Our target was a response regulator from an unclassified Rhizobium.

The target sequence: MGLAVQNAQSDLLDVIVTEDEPIVAWELENTLSLLGCRVAGPFPSVHSAIAALSNCAPKIAVLDVNLQDGEVFPLADRLYENEVPLIFHTANTGADLLASRYAGSQVVLKPSRPDQLREAIALAKSRFSV

The starting design, an 80-residue minibinder: NPPKRKISPERKRDLIDELERLRSRVQNGEDPEYFTARRLARYARVIRSLMENVELSEEEEERLRELFDFFRRALEEALQ

Backbone model:
């Protein structure tokens, strides 16, 4: 055998994403895909993201706080209860409230750079990855 | 040559419609502090990404080309 095959199966990281601004959603999905993530979404609404949970089991969540149908908290609460690490990607300056409500969560302020998302994903993996 | 990515018609519409709304705000002089050179460059970069990597109709391609030309010029003016 002259050439070793490195992987026999995909190791893509399942990430659920909420974002209602189309331009931001496009760039966010592209950045996460380059980081080896399989993106569920981006979902522009809390309702659509919650509906998607019946068909996927995300390992990490990247969430905007303000969506088309309100704040993300009903979704975030369900993900948090299922021990999914939360990364809030938001323009909102309420980081202390998010940290107190969701222990271990991260906040990445918009606009973000790809290296900030890379670091947030890596930290989330180290805390909750299997 | 690699095939272009297919994305939903709804997502293409949302992206193009948002870019057209942003163009209108810039043309009308709305929120000049918001439309920094960094933001204008982002819009041009997103449009280029769509045109290079996504399967588009002739109409969609023409709309994006017009948007790209607009944001490229707006960026050049912002950098003067």
């Amino acid at each position: 055998m002259g050439l070793a095959v490195q992987n026999a199966q995909s190791d893509l990281l399942d990430v659920i994403v909420t974002e209602d601004e189309p331009i931001v959603a496009w760039e966010l999905e592209n950045t996460l895909s380059l980081l080896g993530c399989r993106v569920a979404g981006p979902f522009p609404s809390v309702h659509s993201a919650i509906a998607a949970l019946s068909n996927c089991a995300p390992k990490i969540a990247v969430l905007d706080v303000n969506l088309q149908d309100g704040e993300v908290f009903p979704l975030a609460d369900r993900l948090y209860e299922n021990e999914v690490p939360l990364i809030f990607h938001t323009a909102n300056t309420g980081a202390d409230l998010l940290a107190s409500r969701y222990a271990g969560s991260q906040v990445v302020l918009k606009p973000s750079r790809p290296d900030q998302l890379r670091e947030a994903i890596a930290l989330a993996k180290s805390r909750f990855s299997v | 040559n690699p095939p272009k990515r297919k994305i939903s018609p709804e997502r293409k519409r949302d992206l193009i419609d948002e870019l057209e709304r942003l163009r209108s705000r810039v043309q009308n002089g709305e929120d000049p502090e918001y439309f920094t050179a960094r933001r204008l460059a982002r819009y041009a970069r997103v449009i280029r990404s769509l045109m290079e990597n996504v399967e588009l109709s002739e109409e969609e391609e023409e709309r994006l080309r017009e948007l790209f030309d607009f944001f490229r010029r707006a960026l050049e003016e912002a950098l003067q």

Every structure and binding outcome here was computed, with no affinity measurement behind it.

We began with R5G+R11Q+R38Y, and predicted binding was far weaker. In the starting design, binder R5, in a loop, and R11, in the first helix, both lay against target W26. R11 also formed a salt bridge with target E29, while binder R38, in the second helix, only grazed target P111. The variant could not be placed reliably on the target. Losing the charge pair and some cover for W26 may have mattered, but we could not single out one mutation.

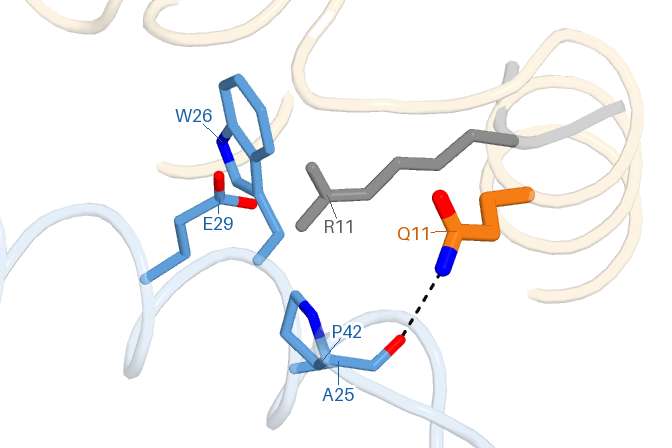
Binder R11Q near target W26 and E29, with the old side chain gray, the new one orange and target residues blue. Throughout, dashed lines are the polar contacts of just the one model drawn; the description keeps to bonds found in a majority of the models.

The next step, L15F+R38F+R42H, was predicted to impair binding relative to the start, which remained our parent, the best design so far. Binder L15, in the first helix, had nestled against target P22, I23 and W26, and binder R42, in the second, had made a salt bridge with target E27. No dependable complex emerged. Perhaps phenylalanine crowded the leucine's site, or the mostly uncharged histidine was a poor partner for E27.

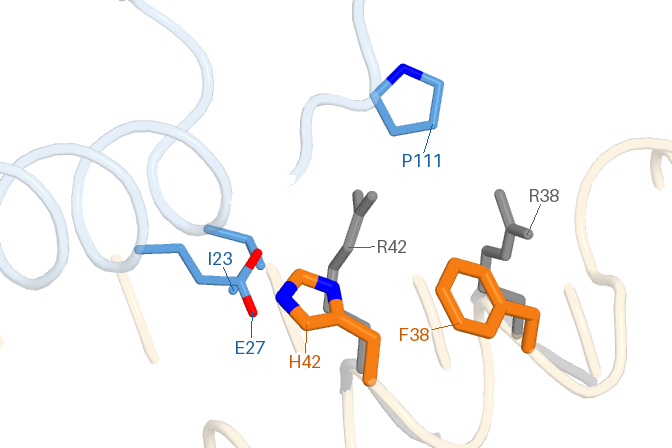
Binder R42H and R38F, overlaid on the parent's pose, with target I23, E27 and P111.

R5Q+D14T+V54A came out inferior by the score. Binder residue 5 left target W26 and merely brushed target N30 and S33. Binder T14 sat more closely against target P22 than the aspartate had, but shortening the binder's loop residue V54 removed another contact with W26. Plausibly, the gain at P22 could not repay the loss around that large aromatic ring.

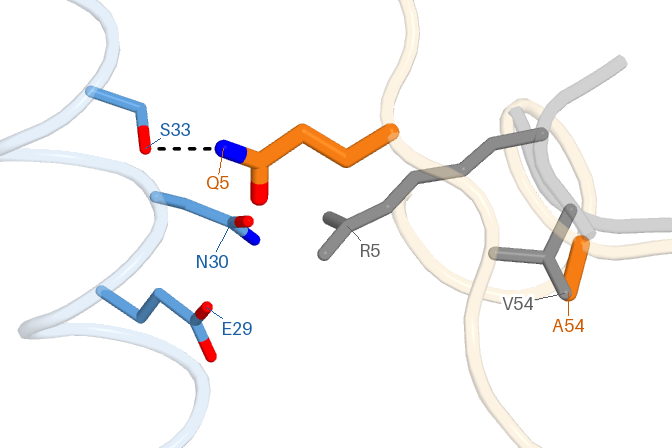
Binder R5Q and V54A, with the parent overlaid on the new pose, and target E29, N30 and S33.

With L19K alone, predicted binding became much weaker. Binder L19, in the first helix, had rested against target I23, one hydrocarbon side chain on another. The lysine variant had no trustworthy placement, so we could only infer the reason: burying a charge beside isoleucine means giving up water with no polar partner in return.

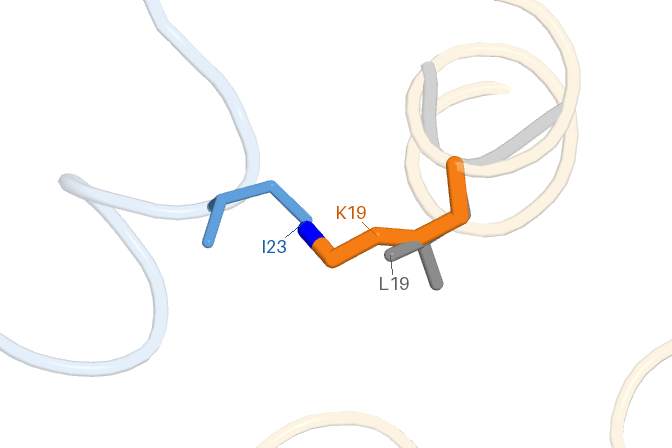
Binder L19K, overlaid on the parent's pose, beside target I23.

Then came L19V+R42Y, which was predicted to improve binding and became the parent. The smaller binder V19 scarcely reached target I23, and binder L15 lost its contact with that residue. At binder position 42, however, tyrosine traded the salt bridge for packing across target V24, E27 and P111. A broad ring seemed to suit this partly nonpolar surface, although this step alone could not separate the two mutations.

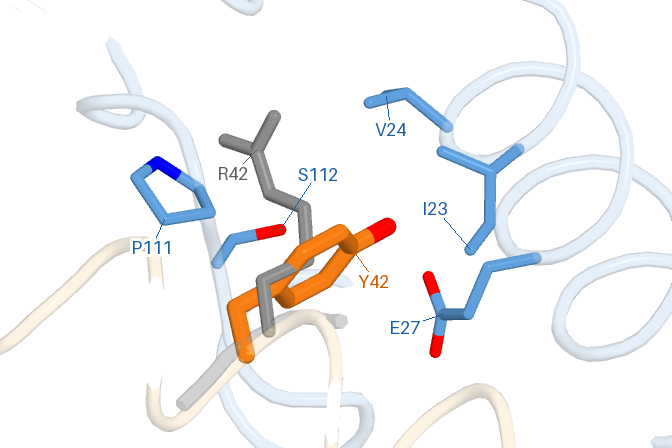
Binder R42Y, with the parent overlaid on the new pose, among target V24, E27 and P111.

Y42R, made on that new parent, was expected to reduce affinity sharply. The binder's arginine recovered the salt bridge with target E27 but gave up target V24 and P111. Because binder V19 stayed in place, this comparison isolated position 42 and pointed to tyrosine as the source of the preceding gain. Covering the nonpolar neighbors was apparently worth more than pairing the charge.

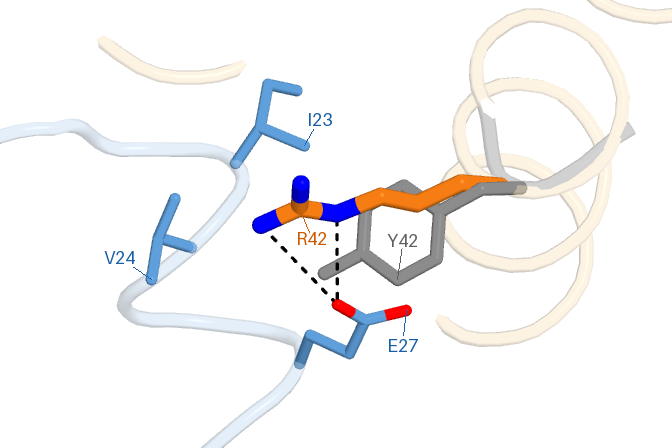
Binder Y42R, with the parent overlaid on the new pose, near target I23, V24 and E27.

The pair S8P+Y42R was far inferior by the score. Binder position 8, in a loop, had no lasting contact with the target as either serine or proline. Binder R42 again engaged only target E27, and a new hydrogen bond from binder S49 to target W26 did not compensate. The missing tyrosine was the simplest explanation.

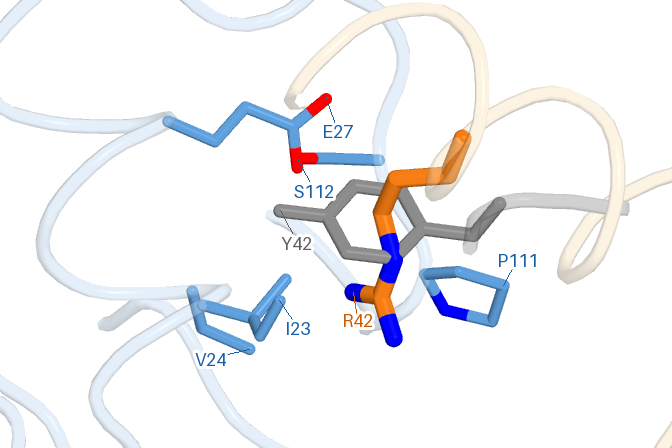
Binder Y42R beside target V24, E27 and P111.

For R11W+R39N, predicted binding was weaker. Binder W11 leaned on target W26, and contacts appeared between binder L15 and target I23 and between binder S49 and target W26. But the salt bridge from binder R11 to target E29 was gone, as was the one from binder R39, in the second helix, to target E21. The new N39 only skimmed target P111. The added packing seemingly did not make up for the lost charge pairs.

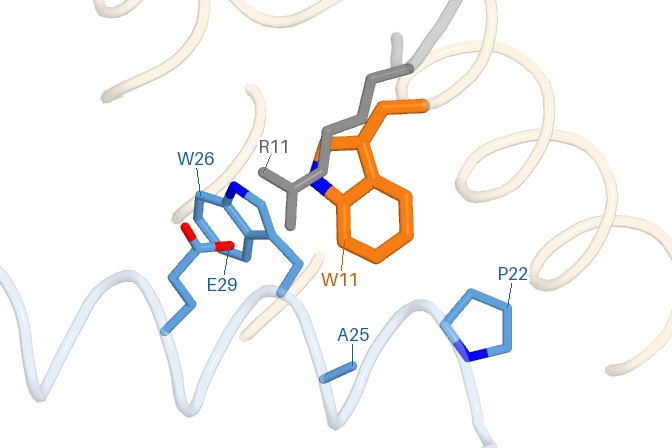
Binder R11W near target P22, W26 and E29.

We next saw R11L+L50K, predicted to impair binding severely. Binder R11 had paired with target E29, and binder L50, in the second helix, had lain against target W26. The variant's position on the target was uncertain. Chemically, it removed a charge that had a partner and put one into a hydrophobic contact, and either change could have hurt.

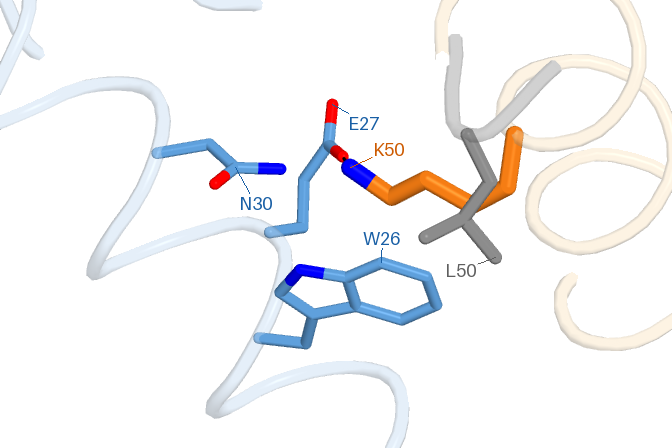
Binder L50K near target W26, E27 and N30.

The single mutation S49Q was expected to enhance affinity, and it was carried forward alongside L19V+R42Y. Serine at this position in the binder's second helix had only just reached target W26 and N30. Glutamine settled against W26. Its extra length probably explained the gain, since even a polar side chain can lay its methylene groups and flat amide against an aromatic ring.

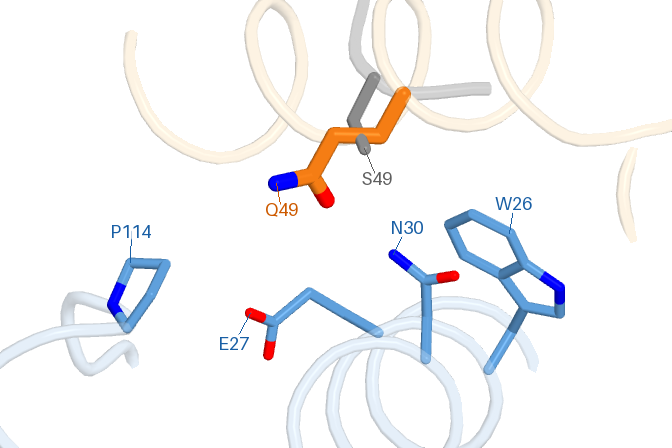
Binder S49Q beside target W26 and N30.

R39Y+Y42W+V46F was inferior to this parent by the score. Locally, there was plenty of contact. Binder Y39 lay against target K110 and P111, while binder W42 kept the tyrosine's partners and added target I23 and a hydrogen bond to the backbone of target S112. Binder R25 and Y34 also engaged target E21. Yet binder F46 kept only target I23 and W26, dropping E27; binder R11 lost its bridge to target E29; and binder L15 left target P22. The bulkier second helix may have shifted the fit at the first helix's expense.

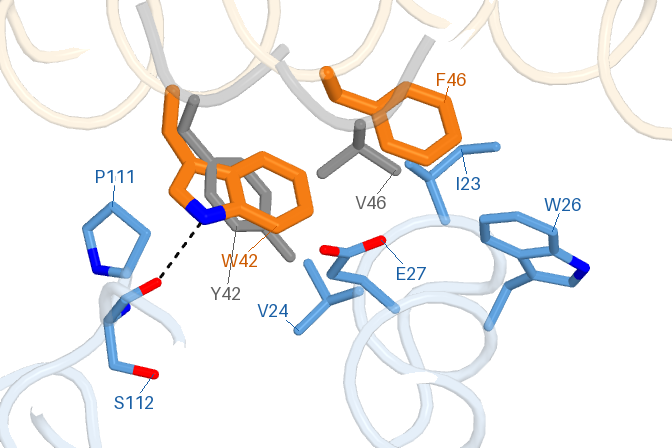
Binder Y42W and V46F among target I23, W26, E27, P111 and S112.

With R5L+R38K+R39N, predicted binding was stronger, and all three mutations entered the parent. Binder R5 had by then been hydrogen bonding to target N30; leucine instead lay along target E29 and N30. Binder K38 stayed against target P111 without arginine's hydrogen bond to its backbone, and binder position 39 remained marginal. Elsewhere, binder P2 met target L34, and binder V19 and L22 closed onto target I23. Binder E18 lost a hydrogen bond to the backbone of I23 but escaped the like charge of target E21. Better packing and less repulsion may both have helped, with no one mutation clearly responsible.

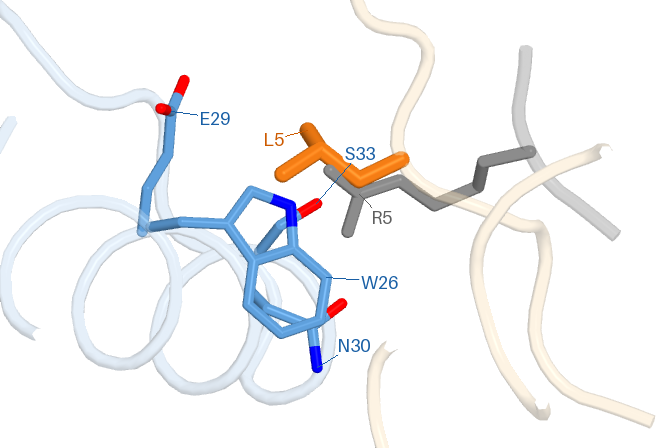
Binder R5L, with the parent overlaid on the new pose, near target W26, E29 and N30.

On this background, Y42R was predicted to impair binding greatly. Binder Y42 had been covering target V24, E27 and P111 while also hydrogen bonding to E27. Arginine held only E27, through packing and a salt bridge. Farther away, binder P2, L5 and Y43 lost contacts with target L34, E29 and E21, respectively, although binder N53 gained a hydrogen bond to target N30. The tyrosine may therefore have helped seat the wider interface.

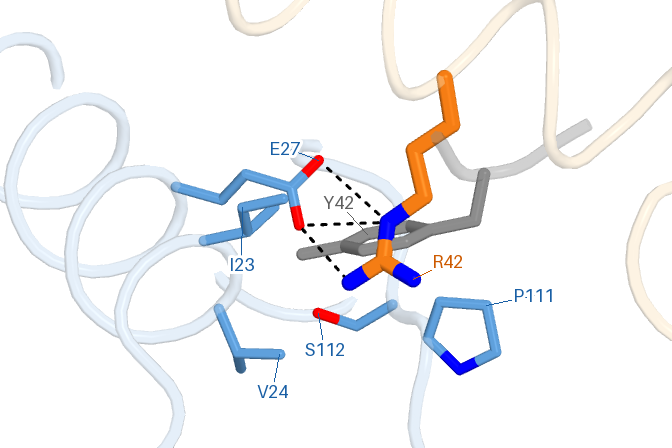
Binder Y42R with target V24, E27, P111 and S112.

The step L5R+R11F left predicted binding far weaker. Binder R5 took over the salt bridge to target E29, while binder F11 rested on target P22 and W26. Meanwhile, binder P2 left target L34, binder V19 and L22 left target I23, and binder E18 again approached the negative charge of target E21. A bridge to E29 from the loop was apparently no substitute for the parent's arrangement.

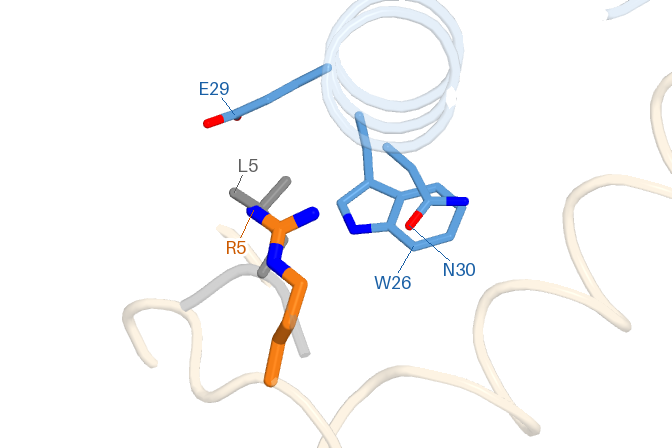
Binder L5R, with the parent overlaid on the new pose, beside target W26, E29 and N30.

What about R11F by itself? It was expected to reduce affinity by a large margin. The binder exchanged its salt bridge with target E29 for a ring against target W26, with no other contact changes seen. This was our cleanest evidence for arginine at position 11. With W26 already well surrounded, another neighbor probably offered less than the charge pair did.

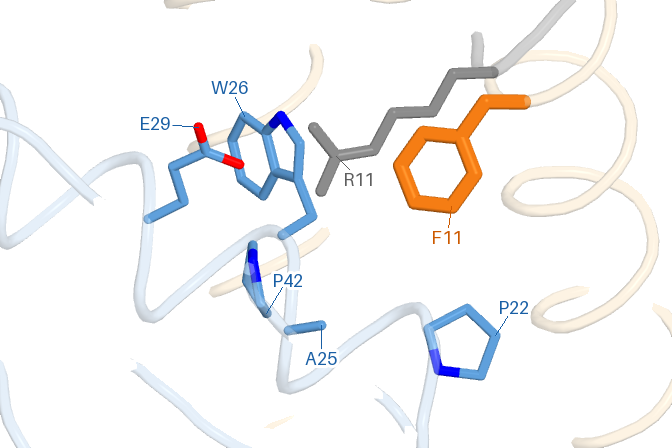
Binder R11F near target A25, W26 and E29.

By the score, L5R+Y42R was much inferior. Binder R5 moved to target W26, and binder R42 bridged to target E27 without covering V24 or P111. Binder Q49 gained a hydrogen bond to W26, but binder P2, L22 and K38 came away from target L34, I23 and P111, respectively. Since Y42R alone had been so costly, we could not tell how much L5R added.

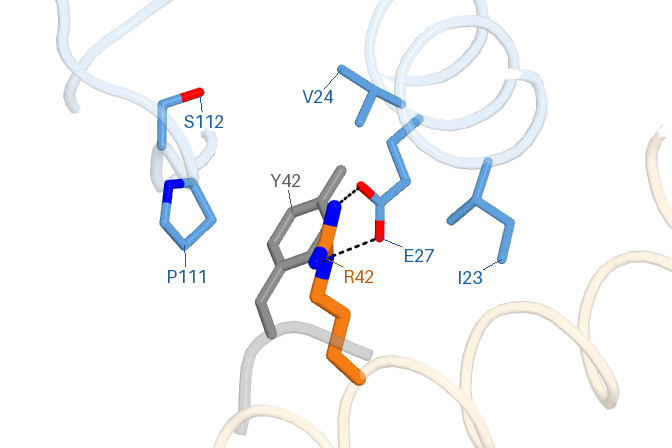
Binder Y42R among target I23, V24, E27 and P111.

I7W+Y34F+L50Q gave much weaker predicted binding. Binder I7, in a loop, and binder L50 had both pressed against target W26, whereas the binder's loop residue Y34 had only grazed target E21. No reliable arrangement of the complex was found. Extra bulk at position 7 or polarity at position 50 could have spoiled the fit around W26.

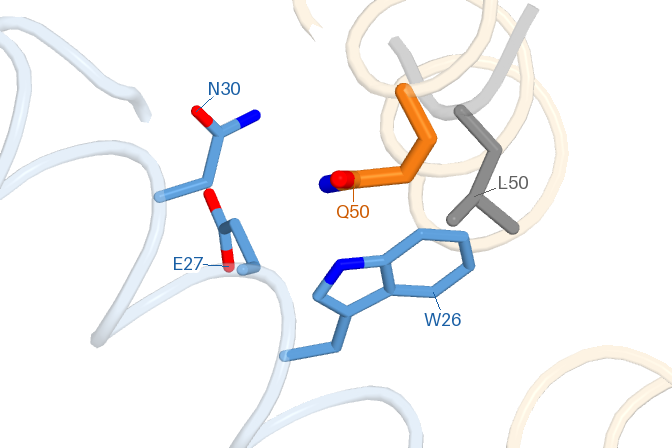
Binder L50Q beside target W26, E27 and N30.

L5R+Y34L was expected to reduce affinity, so the parent stayed. Binder R5 formed a salt bridge with target E29 in place of leucine's packing, and the binder's new L34 made no consistent contact. Binder P2 lost the target's L34, and the hydrogen bonds from binder Y42 to target E27 and from binder Y43 to target E21 disappeared. Every variant carrying L5R lost that P2 contact, suggesting that leucine helped position the loop, though L5R was never tried alone.

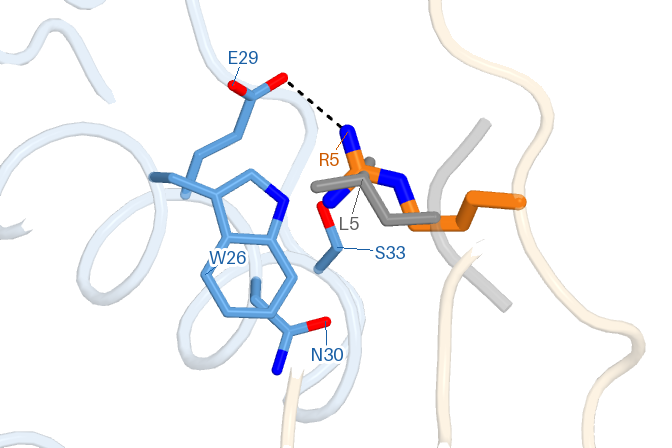
Binder L5R near target W26, E29, N30 and S33.

The best design overall thus carried R5L+L19V+R38K+R39N+R42Y+S49Q. Its predicted binding was far stronger than that of the start, and its interface was modelled with confidence.

Its sequence: NPPKLKISPERKRDLIDEVERLRSRVQNGEDPEYFTAKNLAYYARVIRQLMENVELSEEEEERLRELFDFFRRALEEALQ

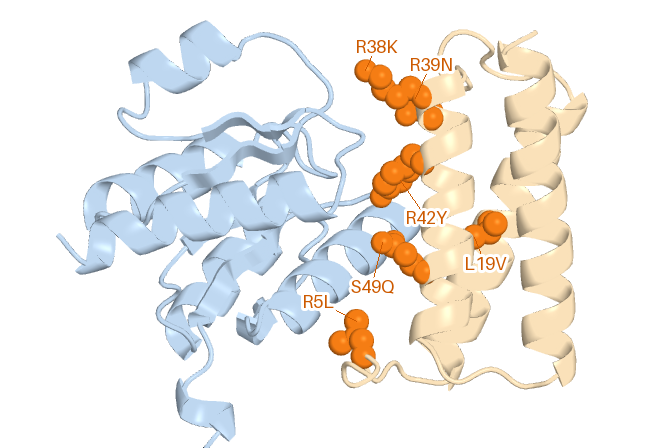
The whole final complex, with the target pale blue, the binder pale orange and side chains that differ from the start as orange spheres.

So what did this target want? The predictions favored a snug, mostly aliphatic surround for target W26, supplied by binder I7, L15, V46, L50 and V54 and edged by the amides of Q49 and N53. They favored similar cover for target I23, from binder L15, V19, L22, Y43 and V46. Single mutations gave the clearest support to three binder residues: tyrosine at 42, spanning target V24, E27 and P111; arginine at 11, pairing with target E29; and glutamine at 49, long enough to reach target W26. Binder R45 supplied a salt bridge to target E27 but was never varied, and leucine at binder position 5 had support only from combined mutations.

The predictions went against lysine at binder position 19, arginine at 42 and phenylalanine at 11. In combinations, they also went against charged or polar residues at 50 and larger aromatics at 7, 15, 42 and 46. Above all, they favored keeping the nonpolar patches covered and binder R11 paired with target E29, and a new contact that came at the cost of either was seldom a good trade.